Client: What chemical problem does this site on the VOC domain-containing protein from Entotheonella pose?

The target sequence: MTVTVHAYISVTDLERGIAFYGQALGLSLRRRLDDDWAELDGASVPIFLLVRDRDPQSAGWTVHLDFLTDDLEASERRAREAGAELVREFQARVWGRMANMMDPFGNPFDLIEMAPGGYDRIQYPKQSG

The starting minibinder, 63 residues long: SLLADLPSDQAIAIVIDDDIVVIEKDEDGNPQVDYSMEDFFFPKKEGSYSLEEVVREVDERLQ

Computed backbone of the complex, before any changes:
Amino acid sequence: MTVTVHAYISVTDLERGIAFYGQALGLSLRRRLDDDWAELDGASVPIFLLVRDRDPQSAGWTVHLDFLTDDLEASERRAREAGAELVREFQARVWGRMANMMDPFGNPFDLIEMAPGGYDRIQYPKQSG
Amino acid sequence: SLLADLPSDQAIAIVIDDDIVVIEKDEDGNPQVDYSMEDFFFPKKEGSYSLEEVVREVDERLQ
């Protein structure tokens, strides 16, 4: 497999987002982090909800795509040669490594090289109290 | 503490002031903080949390 995708959808309230996508589309909660982030199962690719303070003027406030690659350096170079800009790059972590990119049309996208286990290597402890 | 017992091949994700913060140990066992799970459009302000602050927040969530 060369490229897969994760889709992120901004919501203003996580419980309302989970309820909406469960009721409207039958998506089910796989995992969540407090009231801020959730992964939903049931679509052909993982769908993530991310809580944001609203900025309706931002191009990426509503939806953005993460593209999974097996070679971040090569994918980043290929994207830049095609006209993308590297906005931000992060150190490799136990779950993987990410680069924030901007395509030639002003759309943000991310490239992610997942380590074995990916997000399964992250513990999501509940808030106390 | 969850951080003290955290294996070197795992990480912890928590939320501090609406920011997603991921913490793991480096090869010497020292805590490292990762902000890459933050949204591209709402970038993490560099230096918003000291390492000591993040470690305290992780330990407090387990009490």

Consultant: The site mixes aromatic and aliphatic side chains with charged ones, mostly on strands and loops. A binder has to cover greasy surface without stranding polar groups away from water. All structures here are modelled, so every effect on binding is a prediction, not a measurement.

Client: True or false: the binder edit Phe42Glu strengthens binding.

Consultant: False; predicted binding is essentially unchanged. A loop ring becomes an acid, but neither design has a reliable pose from which to read contacts. The start remains the parent, the design each mutant is built on until one beats it.

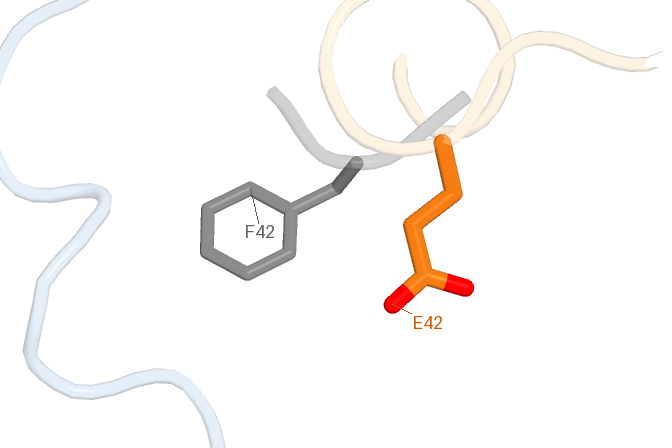
Phe42Glu, with the old binder laid onto the new pose, shows the old side chain in gray and the new in orange; target residues, blue in other close-ups, are too distant to draw. Only one of the repeated predictions is pictured each time, with dashes for its possible hydrogen bonds; the discussion ignores those that don't recur across predictions.

Client: Does Gln10Leu/Val15Asn/Ser36Val make the binder stickier?

Consultant: No, it is predicted to be less sticky. Two polar loop residues turn hydrophobic and a strand valine turns polar. With no trustworthy pose, the cause stays open.

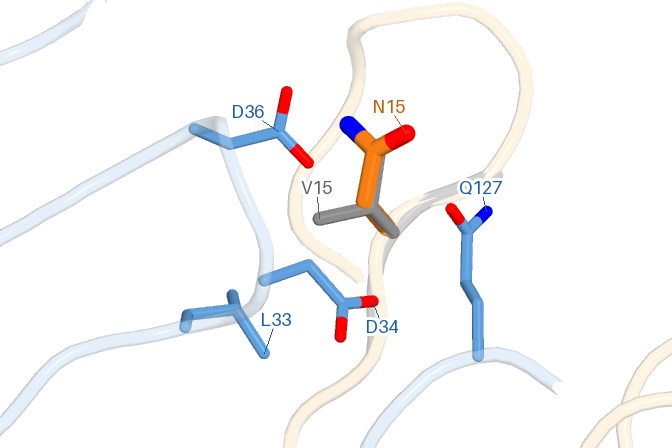
Val15Asn with target Leu33, Asp34, Asp36 and Gln127.

Client: Is Met37Val an upgrade over the parent?

Consultant: No, the prediction is a sideways move. A short, branched side chain serves this loop about as well as flexible methionine, and the binder's placement remains uncertain.

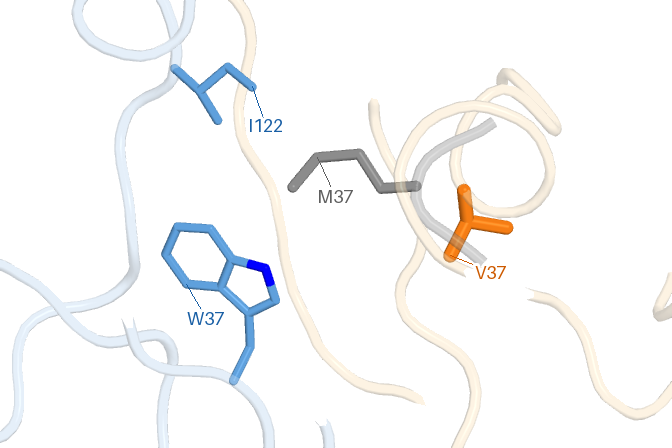
Met37Val with target Trp37 and Ile122.

Client: What does Asp39Arg mean for target engagement?

Consultant: Weaker engagement is expected. The edit reverses a loop charge, so the acid may be preferable, though neither model is firm enough to identify a partner.

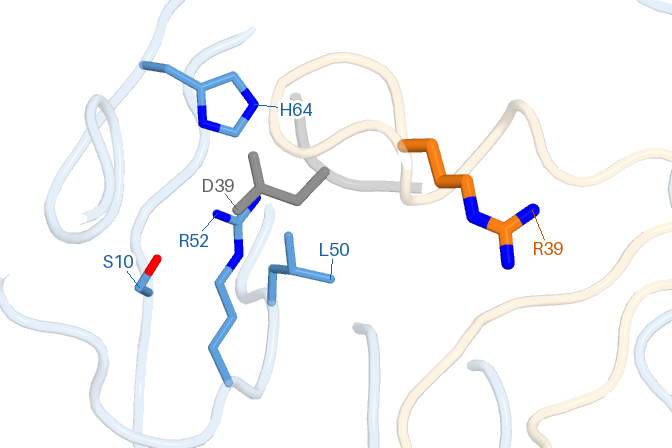
Asp39Arg with target Ser10, Leu50, Arg52 and His64.

Client: Does Asp34Ala/Ser36Val/Met37His compromise binding?

Consultant: Yes, it compromises predicted binding. The binder's third strand loses an acid, while the next loop loses a hydroxyl and gains an imidazole. There are no dependable contacts to divide the blame.

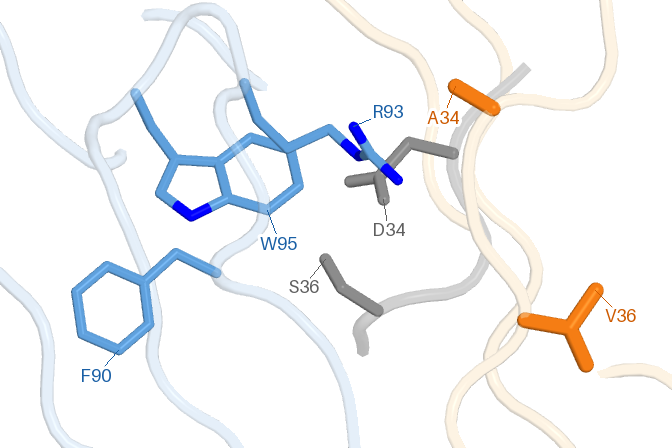
Asp34Ala/Ser36Val with target Phe90, Arg93 and Trp95.

Client: True or false: Tyr35Leu/Asp39Val/Leu62Met strengthens binding.

Consultant: False; computed binding gets weaker, still without a settled pose. Replacing binder Asp39 again accompanies a loss, but the other loop edit or the helix edit could be responsible.

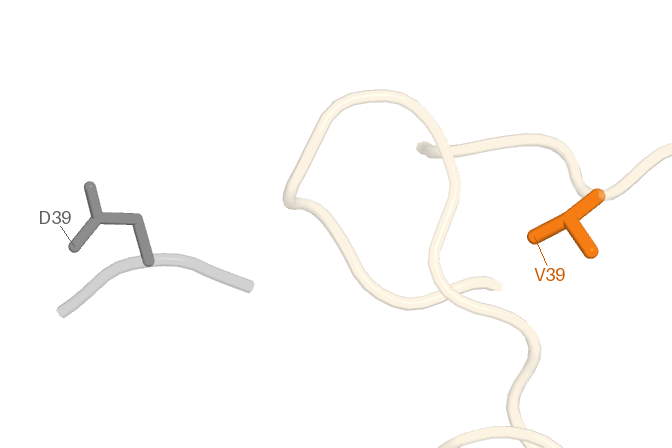
Asp39Val, with the old binder laid onto the new pose and no target residue within drawing range.

Client: Does Ile14Val make the binder stickier?

Consultant: Yes, it is modelled as stickier, and a credible pose emerges. The valine, one carbon smaller, sits in the first strand and only grazes target Leu33, which hardly explains the gain. Perhaps it lets the strand settle better. This mutant becomes the parent.

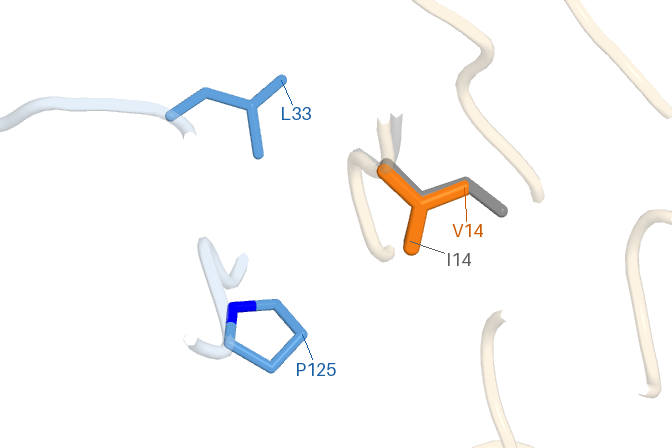
Ile14Val with target Leu33 and Pro125.

Client: Is Tyr35Ile an upgrade on that parent?

Consultant: No, it's a predicted downgrade. Neither loop residue keeps steady contact with the target, so the effect looks indirect. Binder Asp34 loses its hydrogen bond to target Trp95, and binder Ser36 leaves target Phe90. Binder Met37 shifts from target Trp37 to Trp95 and Met98, while binder Gln10 picks up target Arg121.

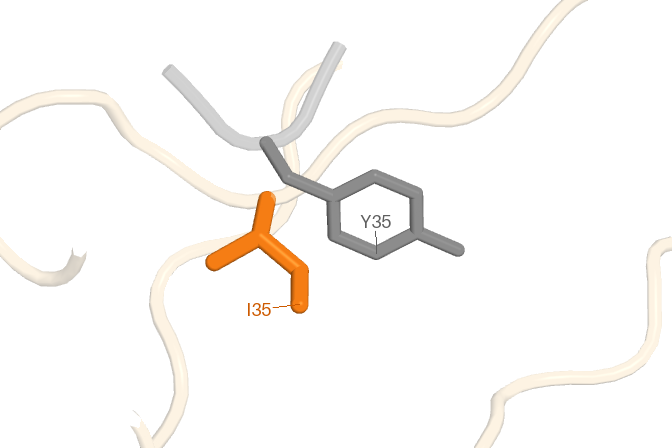
Tyr35Ile, with no target residue near enough to draw.

Client: Predict the consequence of Ala13Leu/Glu24Met/Phe41Val.

Consultant: Far weaker engagement is expected, and the pose becomes unreliable. In the parent, Ala13 nestles against target Leu33 and Tyr124 and pairs backbones with target Gln123. Binder Glu24 hydrogen-bonds to the backbone of target Val94, and binder Phe41 rests on target Pro108. Crowding, a lost hydrogen bond or a missing ring could each contribute.

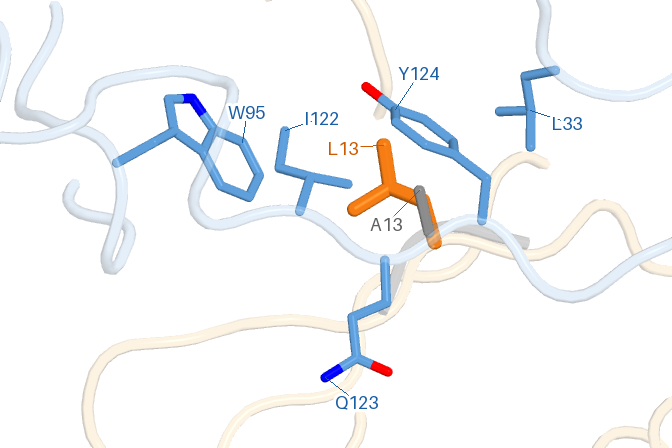
Ala13Leu with target Leu33, Trp95, Ile122, Gln123 and Tyr124.

Client: Does Ile20Val compromise binding?

Consultant: Yes, modelled binding suffers. Binder Ile20, in the second strand, lies against target Leu33 and Trp37; with valine, no clear pose survives. That hydrophobic patch seems to need isoleucine's extra reach.

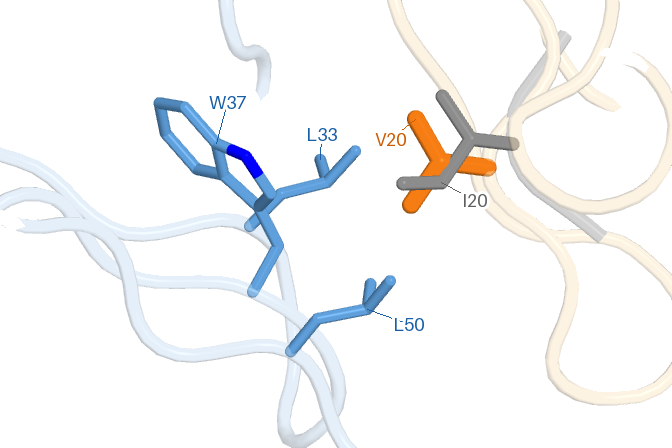
Ile20Val with target Leu33, Trp37 and Leu50.

Client: True or false: Leu6Val/Ile12Val/Met37Trp strengthens binding.

Consultant: True, predicted binding improves greatly. Where binder Met37 touches only target Trp37, the tryptophan also reaches target Trp95, Tyr119 and Ile122. Binder position 6 still brushes target Gln123, and position 12 still meets target Pro125. Elsewhere, binder Gln10 gains packing against target Arg121, and binder Asp39 loses packing against target Arg52. A broad indole filling an aromatic hollow is the likeliest explanation, though no mutant isolates it. All three edits carry forward.

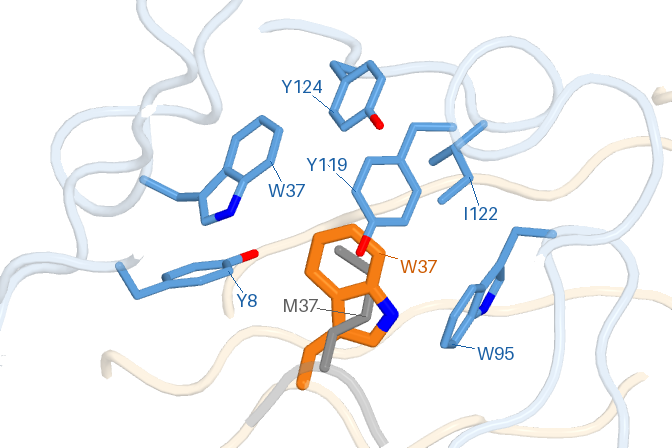
Met37Trp with target Tyr8, Trp37, Trp95, Tyr119, Ile122 and Tyr124.

Client: Does Val33Glu/Asp39Trp/Phe40Leu make it stickier?

Consultant: No, less sticky by prediction. Binder position 33 loses a backbone hydrogen bond to target Arg93, and position 39 trades a salt bridge with target Arg52 for contact with target Arg88. Binder Phe40 spans a patch including target Trp61, Met102 and Pro108, whereas leucine leans on target Trp95. New contacts from binder Ile20 and Tyr35 apparently cannot compensate.

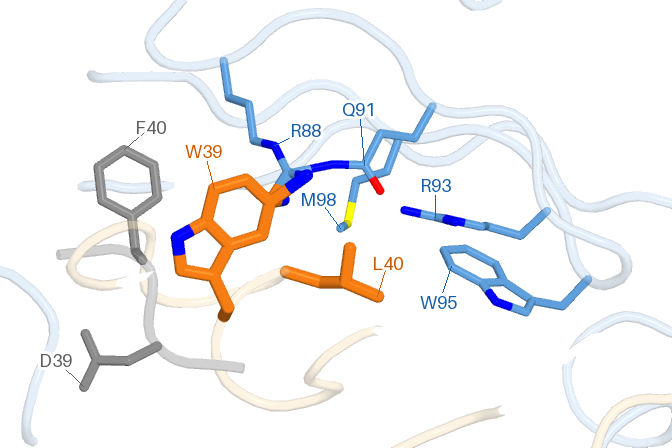
Asp39Trp/Phe40Leu, with the old binder laid onto the new pose, beside target Arg88, Gln91, Arg93, Trp95 and Met98.

Client: Is Ile20Glu an upgrade?

Consultant: No, it's a large predicted downgrade, leaving no convincing pose. A carboxylate facing target Leu33 and Trp37 would probably shed water with little in return. Together with the valine mutant, this suggests the position needs both bulk and hydrophobicity.

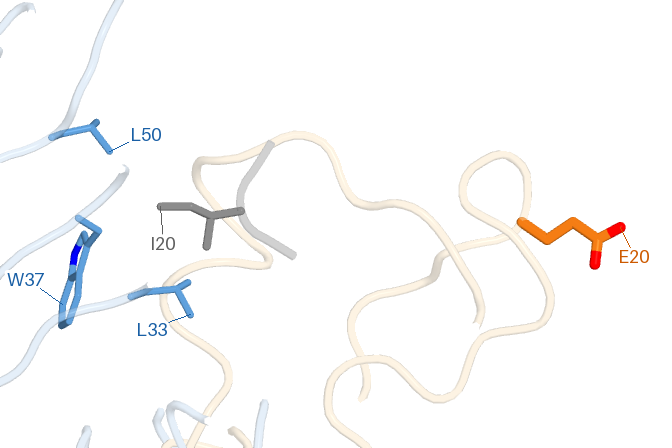
Ile20Glu, with the mutant laid onto the parent's pose, beside target Leu33, Trp37 and Leu50.

Client: Predict what Phe40Tyr does to engagement.

Consultant: Essentially no change is expected. The tyrosine keeps target Val87, Asn100 and Pro108 and hydrogen-bonds to the backbone of target Met101, but gives up target Trp61, Met102 and Arg88. Gains and losses plausibly cancel, and the parent keeps phenylalanine.

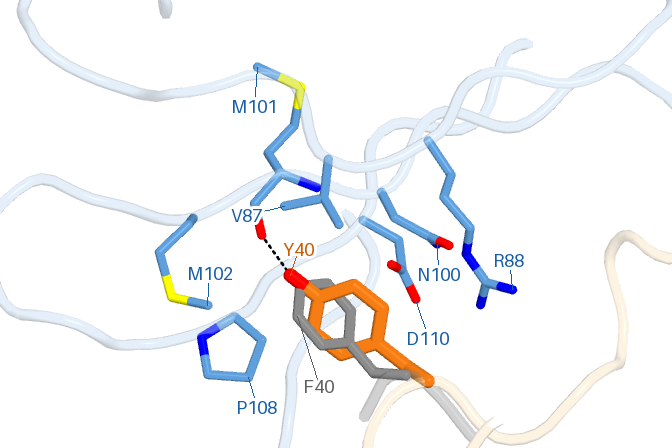
Phe40Tyr with target Val87, Arg88, Asn100, Met101, Met102 and Pro108.

Client: Does Glu38Arg compromise binding?

Consultant: No, it's a computed improvement, and it carries forward. Neither residue holds a lasting target contact, but the surrounding loop adjusts: binder Phe40 replaces binder Pro43 against target Arg88, and binder Phe41 takes over target Met102. Reversing a charge in an acidic loop may ease internal repulsion, though the contacts don't establish that.

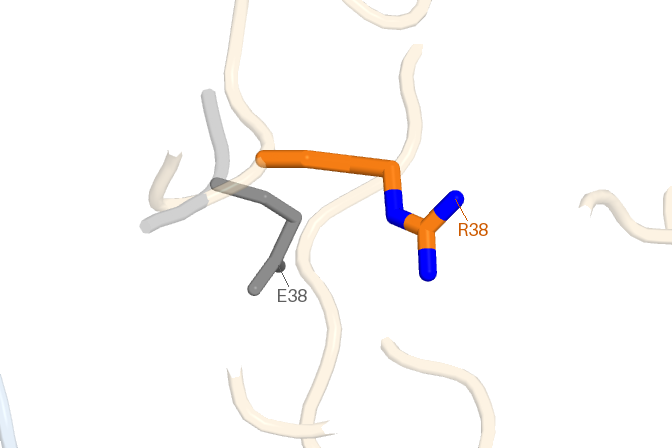
Glu38Arg, with no target residue close enough to show.

Client: True or false: Glu24Gln strengthens binding.

Consultant: False; predicted binding gets far weaker, and the pose turns doubtful. Binder Glu24, in the second strand, forms a salt bridge with target Arg93 and a hydrogen bond to the backbone of target Val94. Glutamine is similar in shape but neutral, so charge is probably what matters. That also fits the earlier mutant containing Glu24Met.

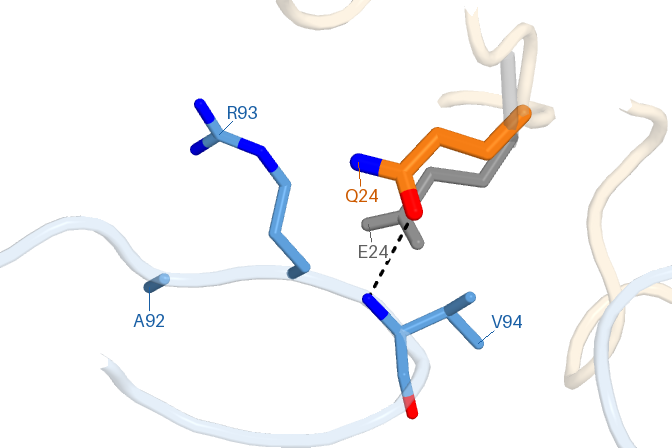
Glu24Gln with target Ala92, Arg93 and Val94.

Client: Which design comes out best?

Consultant: The one carrying Leu6Val/Ile12Val/Ile14Val/Met37Trp/Glu38Arg. It is predicted to bind far better than the start, with a confidently modelled interface.

Its sequence: SLLADVPSDQAVAVVIDDDIVVIEKDEDGNPQVDYSWRDFFFPKKEGSYSLEEVVREVDERLQ

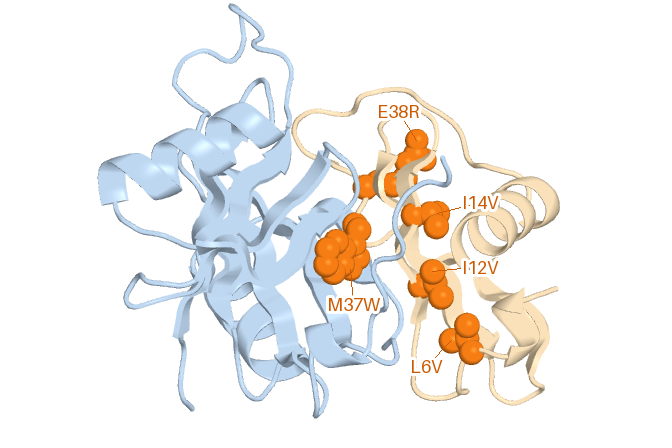
The final complex, with the target pale blue, the binder pale orange and side chains that differ from the start as orange spheres.

Client: So what does this target want from a binder?

Consultant: The predictions most clearly favor isoleucine at binder position 20, against target Leu33 and Trp37, and an acid at 24, facing target Arg93. They also favor valine at 14, tyrosine at 35 and arginine at 38, apparently for indirect reasons, and accept phenylalanine or tyrosine at 40.

With less certainty, they favor tryptophan at binder position 37 among the target's aromatics, aspartate at 39 for target Arg52, and a small residue at 13, where the binder's first strand pairs with the target backbone. They argue against shortening or charging binder Ile20, neutralizing Glu24 or reversing the charge of Asp39.